# Minibinder design against a Terriglobia response regulator receiver protein

The target was a response regulator receiver protein from Terriglobia, possibly a single domain of it.

Target sequence: MAYITLLGLENDLAEQLTDVLGAQQHHVRITDSVDDAVRQGADIVFSTGDAPNYRELIRELASRAGDLAVVVVSRFPENSRWLDALELGAADYCGAPFEPVMMRWLVDSVMRRPRAAAA

Starting binder: MEEEERHEEGGEGNERLEEALRRSREAFRARIEEKIEQAKEAIDELLEELGLDEEEAKYRKRELMLAAMFPLREFINYYFRLMRLVREILRRR

Predicted structure:
Amino acid sequence: MAYITLLGLENDLAEQLTDVLGAQQHHVRITDSVDDAVRQGADIVFSTGDAPNYRELIRELASRAGDLAVVVVSRFPENSRWLDALELGAADYCGAPFEPVMMRWLVDSVMRRPRAAAA
Amino acid sequence: MEEEERHEEGGEGNERLEEALRRSREAFRARIEEKIEQAKEAIDELLEELGLDEEEAKYRKRELMLAAMFPLREFINYYFRLMRLVREILRRR
């Protein structure tokens, strides 16, 4: 079980992710506030990749909670956006539709990430 | 006259470094896109041999492509962390 925060997602994407992740027994919260996302101490933050300011959100999350795993969420996934997210320091990137098997693999892989200081 | 002092004088070494890093970044991203395309082609060939109906083949292709991206993610993270470290070290001279 992981503690997951959804940050800044459009309502339909947040609902889909809550349904899939909740069915996998993860604890899911929704917020529009970076302050809340940092204070909640989640294991993973799924942050929007579709808003104009999404890069600023990712940089702010990384600077304020260095070990926090951030997954960027896009309605229309593209390889270049995946590379952009990883370059910003996100742990991963995903897009709709959120298939249960794929979301399980993503969460498992993100939770297994070495810490910043890991060898 | 805009060519005069707007630009910092000690920035020439940094400009060469940033240009080299930019080229490395672009080359790396192009190589990753190439590997993604190669995986797509291999998966297409595999699925065609399996004889699935069209709807199931589309579903399986998406599934297999997502799984193929997993090992690349760790390598991409490593590359960008390395480039940030390289930039930090070389800017300090």

Every structure and effect described here was computed by modelling the complex, and none was measured.

## Helix 2 and the target's E99, M102 and L86

The first mutant changed the binder's Y to R at position 59, R to K at 62 and E to M at 74, all in helix 2. R62 had rested on target P97 and formed a salt bridge with E99, which Y59 grazed; E74 had no stable contact. Predicted affinity was lower, so the starting design remained the reference. The mutant could not be placed reliably, leaving the cause open.

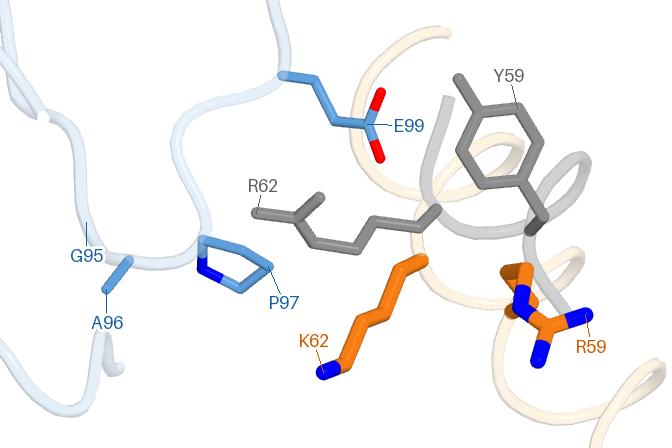
R to K at 62 and Y to R at 59 near target P97 and E99, with old side chains gray, new ones orange and target residues blue. Throughout, dashed lines are the polar contacts of just the one model drawn; the text counts only contacts that most of the models share.

Next came L to I at position 66, F to L at 80 and R to L at 81. L66 had touched target M102, F80 had covered target L86 and E87, and R81 was free. Predicted affinity was much lower. Again no reliable complex emerged, though reshaping two hydrophobic contacts may have spoiled the fit.

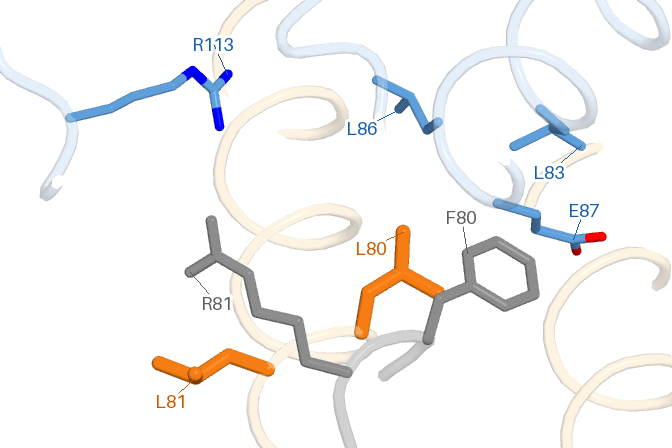
F to L at 80 and R to L at 81, with target L86 and E87.

## Around the target's L83 and D92

The third mutant carried R to N at position 25 and E to V at 33, in helix 1, plus R to H at 73. R25 had paired with target E87, E33 lay against target N79 and L83, and R73 engaged target L86, A91, D92 and S109. Predicted affinity hardly moved, and the reference stayed. The salt bridges from 25 and 73 disappeared, perhaps offset by H73 meeting target W82 or by removing the charge at 33.

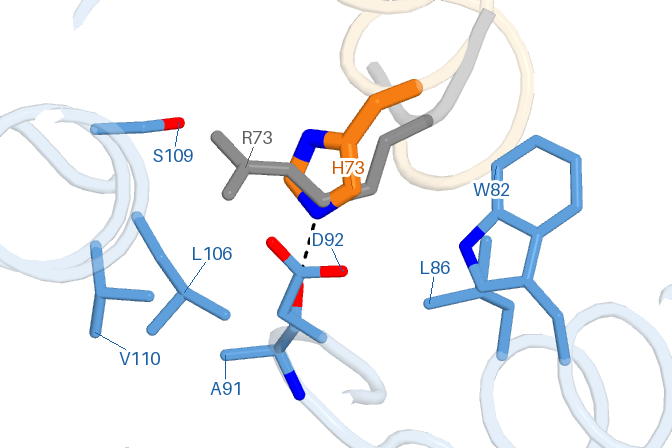
R to H at 73, with target W82, L86, A91 and D92.

Two of those sites changed again, with E to L at position 33, beside target L83, and R to K at 73, beside target D92. Predicted affinity was much higher, and this became the reference. L33 kept target N79 and L83, while K73 bridged to target D92 and lay along W82 and L86. Leucine plausibly suited the nonpolar target L83 better than glutamate, but neither substitution was tested alone.

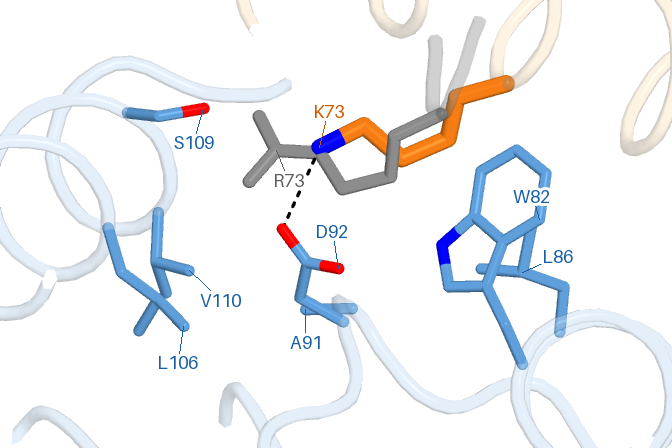
R to K at 73, with target W82, L86 and D92.

The fifth mutant added E to P at position 63, L to Y at 66 and N to Q at 77. In the reference, E63 had no lasting partner, L66 touched target W105, and N77 grazed target L86. With higher predicted affinity, all three were carried forward. Y66 met target M102 and W105 and hydrogen-bonded to D92, Q77 bonded to the target backbone at A90 and A91, and P63 brushed target E99 and M102. The added hydrogen bonds may have outweighed F80 losing target L86.

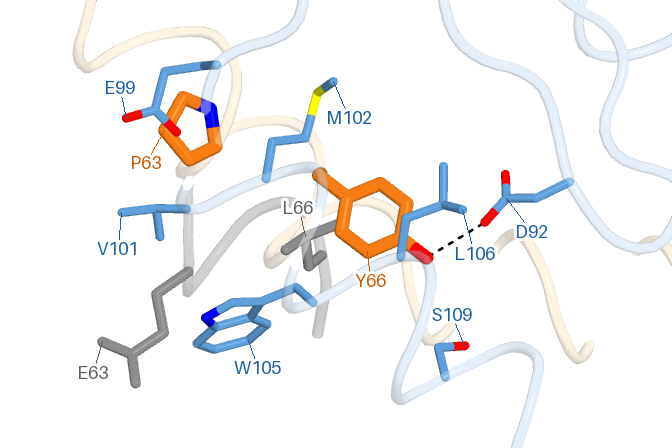
L to Y at 66 and E to P at 63, with target D92, M102 and W105.

Then came R to K at position 25, L to G at 33 and F to D at 80. R25 and F80 had contacted target E87, and L33 target N79 and L83. This gave far lower predicted affinity. K25 lost the salt bridge, and G33 and D80 held nothing. Despite new contacts elsewhere, lost packing and an acid near target E87 probably hurt.

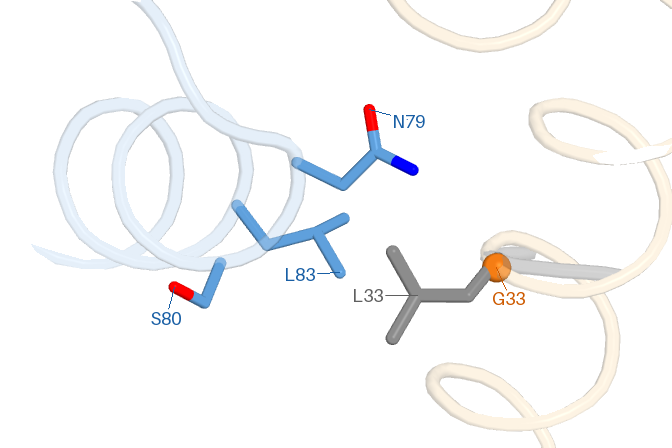
L to G at 33, with target N79, S80 and L83.

## Beside the target's W105 and S109

The seventh mutant combined K to W at position 40, Y to D at 59 and F to L at 70. K40 had skimmed target N79, Y59 was unengaged, and F70 sat on target S109. Predicted affinity was essentially unchanged, and none was kept. W40 and D59 found no partner, while L70 met target W105, perhaps an even trade.

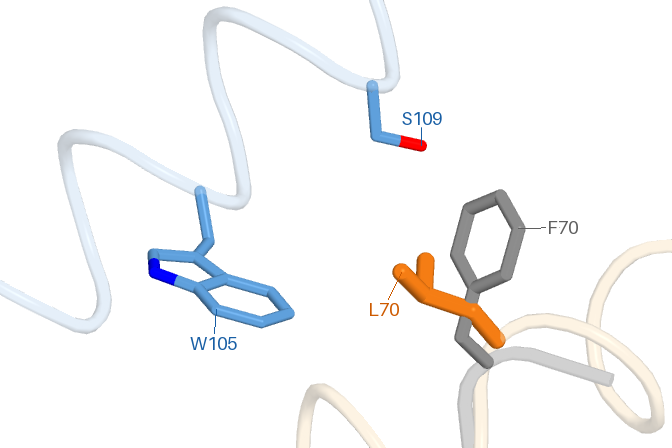
F to L at 70, with target W105 and S109.

Another took A to V at position 67, K to G at 73 and F to Y at 80. A67 had been free, K73 contacted target W82, L86, D92 and S109, and F80 touched target E87. Predicted affinity came out lower. V67 gained target W105 and Y80 gained target L86, apparently too little to replace the lysine; glycine may also have loosened the helix.

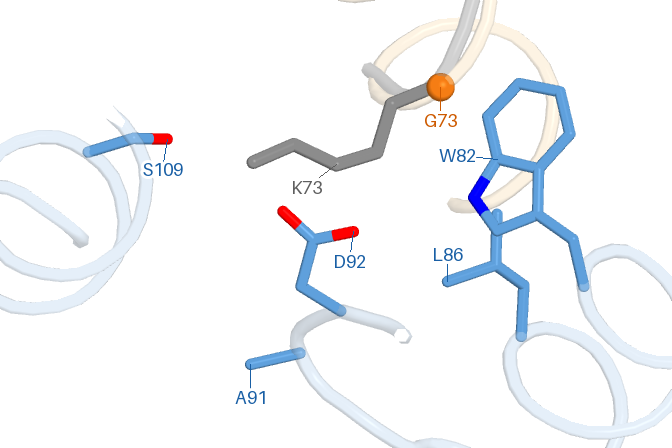
K to G at 73, with target W82, L86, D92 and S109.

## Along the target helix from N79 to E87

The ninth mutant had R to Y at position 29, Y to R at 59 and R to A at 84. R29 had lain on target L83 with salt bridges to D84 and E87, binder R84 bonded to the target's E87 backbone, and Y59 was free. Predicted affinity was much lower. Y29 offered hydrogen bonds in place of salt bridges, and A84 lost the backbone bond; either could have been responsible.

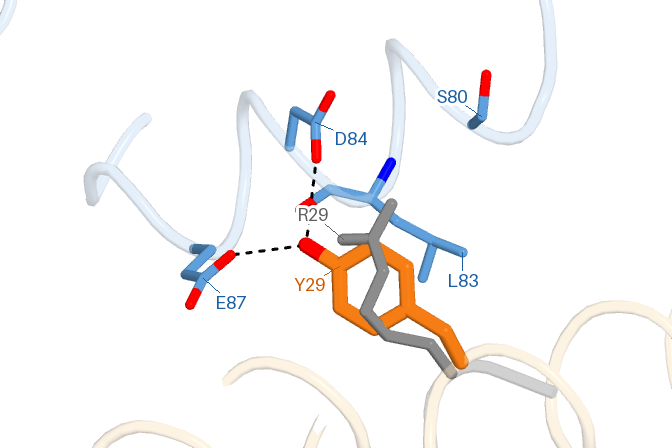
R to Y at 29, with target L83, D84 and E87.

R to F at position 29 followed, with Y to H at 59 and M to I at 69. Besides R29's salt bridges, this involved M69's contact with target W82. Again predicted affinity was far lower. I69 retained target W82, but F29 held only target L83, suggesting that the missing charge pairs mattered.

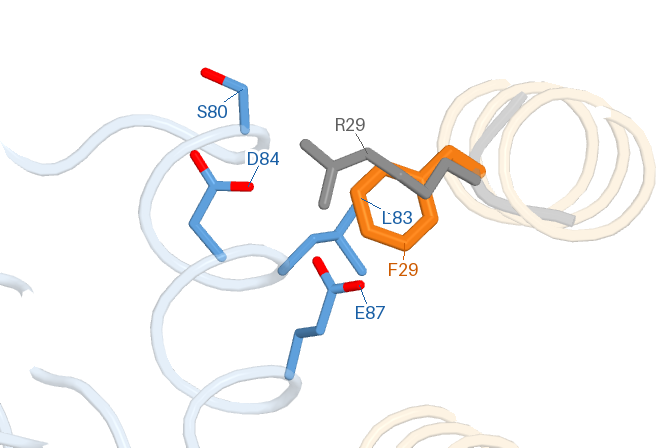
R to F at 29, with target L83, D84 and E87.

The next mutant joined R to Y at position 29 and Y to R at 59 with F to L at 70, the residue against target S109. It too had much lower predicted affinity. Y29 hydrogen-bonded to both target acids, and L70 only grazed target S109. Since L70 had been tolerated earlier, losing R29 seemed a likelier cause.

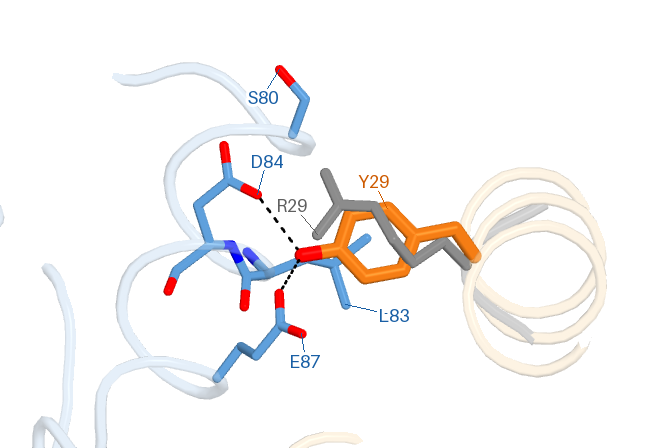
R to Y at 29, beside target S80, L83, D84 and E87.

The twelfth combined Y to R at position 59, M to R at 69 and L to A at 85. Only M69 had a stable partner, target W82. Predicted affinity was higher, making this the reference. R69 stayed on target W82, which K73 left, and R59 brushed target E99. A cation–π interaction with the tryptophan or a better charge match might have helped, but the contacts did not settle it.

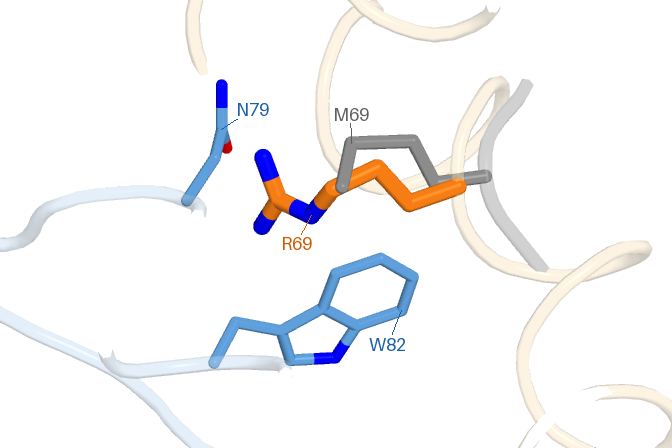
M to R at 69, with target N79 and W82.

On that background came E to D at position 26, I to L at 36 and M to L at 83. Of these, only I36 had touched the target, at N79 and W82. Predicted affinity held about level, and the reference stood. L36 made the same contacts, apparently an equivalent fit.

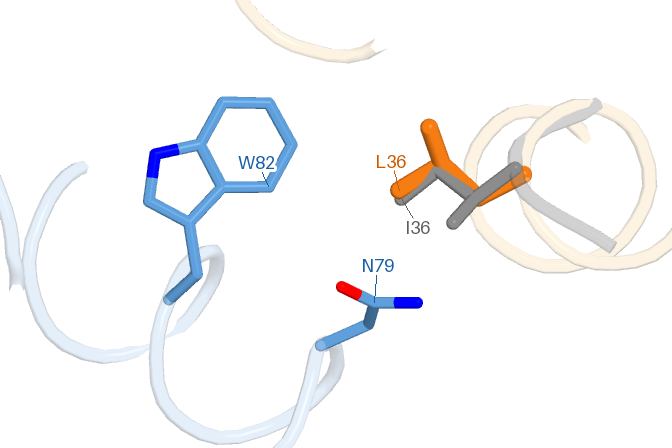
I to L at 36, with target N79 and W82.

Another mutant carried R to Y at position 29, E to S at 49 and M to L at 83. R29 had held target L83, both acids and the S80 backbone; the other two were free. Much lower predicted affinity resulted. Y29 again replaced salt bridges with hydrogen bonds, probably a poor exchange, and Q77 lost its bond to target A91.

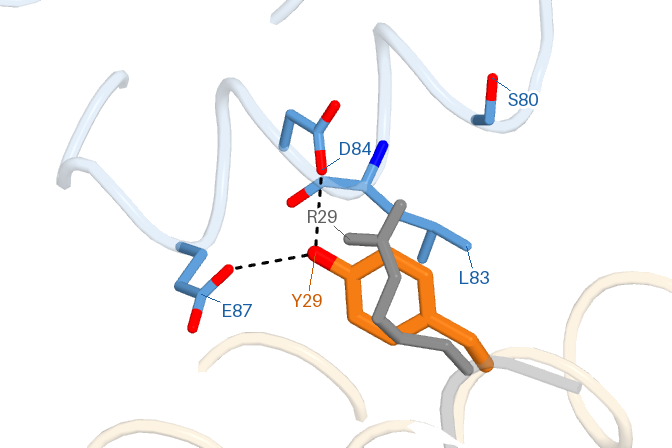
R to Y at 29, near target S80, D84 and E87.

The fifteenth had just R to Y at position 29, facing those acids, and M to L at the unengaged 83. Predicted affinity was again far lower. Y29 bonded to target D84 but not E87. Because the substitution at 83 had been tolerated in other company, this was the clearest evidence for needing R29.

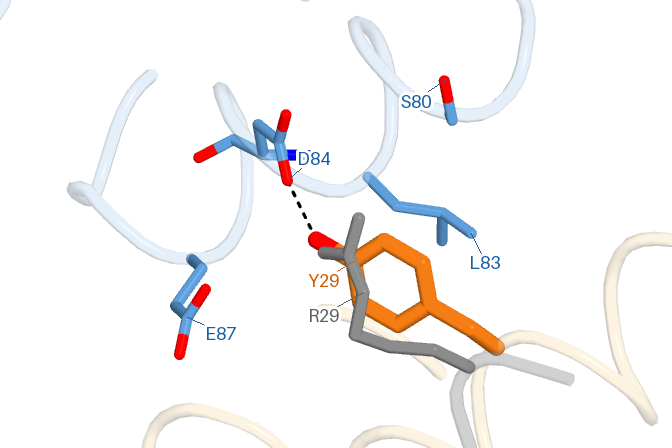
R to Y at 29, with target L83, D84 and E87.

Next were E to S at position 2, I to L at 36 and M to L at 83, of which only I36 had met the target, at N79 and W82. There was no appreciable change in predicted affinity, and none was retained. L36 preserved both contacts, again suggesting that either isomer fitted.

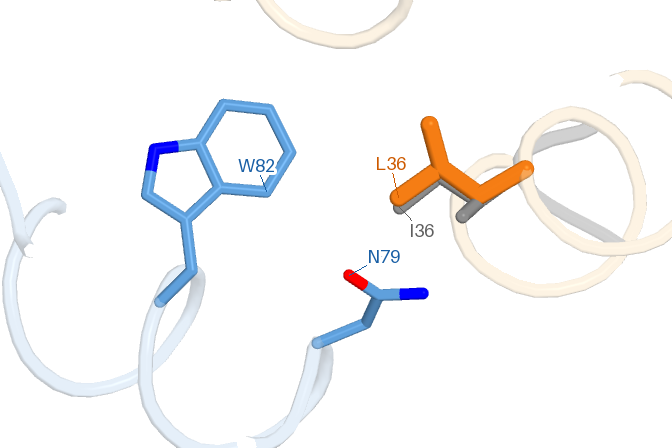
I to L at 36, beside target N79 and W82.

The seventeenth changed E to A at position 9, R to Y at 29 and A to L at 67. E9 had been free, R29 paired with the target acids, and A67 skimmed target W105. Predicted affinity was much lower. L67 settled against target W105, but position 29's salt bridges vanished, and I32 and L33 lost target L83, suggesting that helix 1 sat less well.

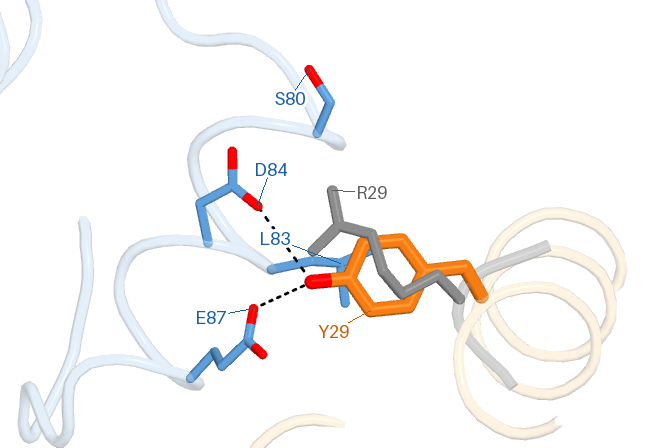
R to Y at 29, near target L83, D84 and E87.

A further mutant carried A to N at position 67, R to E at 69 and R to H at 84. The old residues had, respectively, grazed target W105, rested on W82 and bonded to the E87 backbone. Its predicted affinity was far lower. N67 and H84 held nothing, E69 scarcely reached target W82, and Y66 lost target D92 and L106. Glutamate probably suited the aromatic ring poorly, though the losses were too widespread to blame on one substitution.

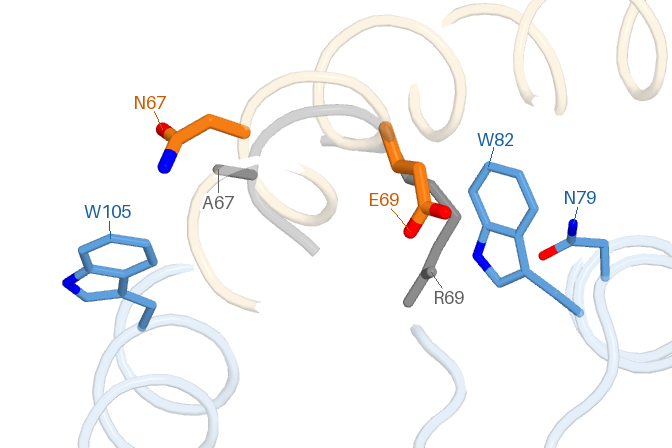
R to E at 69 and A to N at 67, with target W82 and W105.

## The whole interface

The best design was the twelfth mutant, with much higher predicted affinity than the start and a confidently modelled interface. It had acquired L33, R59, P63, Y66, R69, K73, Q77 and A85.

Final binder: MEEEERHEEGGEGNERLEEALRRSREAFRARILEKIEQAKEAIDELLEELGLDEEEAKRRKRPLMYAARFPLKEFIQYYFRLMRAVREILRRR

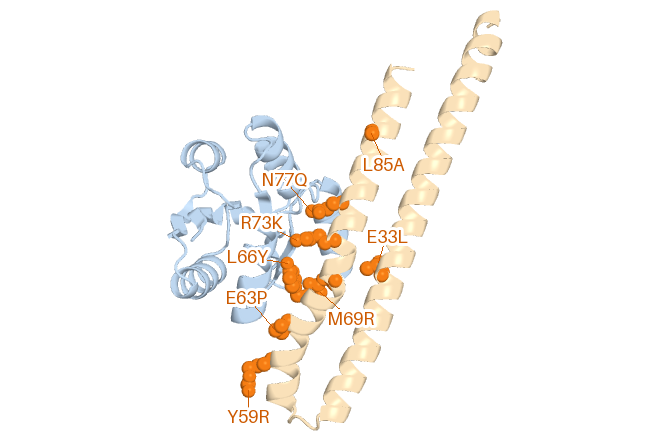
The final complex, with the target pale blue, the binder pale orange and side chains differing from the start as orange spheres.

On binder helix 1, the predictions favored arginine at 29 against target D84 and E87, supported by R25, and aliphatic residues at 32, 33 and 36 over target N79, W82 and L83.

On helix 2, the favored design placed R69, I76 and F80 across target W82, L83 and L86. Lysine at 73 and tyrosine at 66 combined packing with polar bonds to target D92. Q77 and R84 bonded to the target backbone, and R62 paired with target E99. Because substitutions came in groups, these individual contributions remain inferences.

The predictions argued most consistently against an aromatic residue at 29, even one able to hydrogen-bond. Less directly, they disfavored glycine at 33 or 73, acids at 69 or 80, and losing the arginine at 84.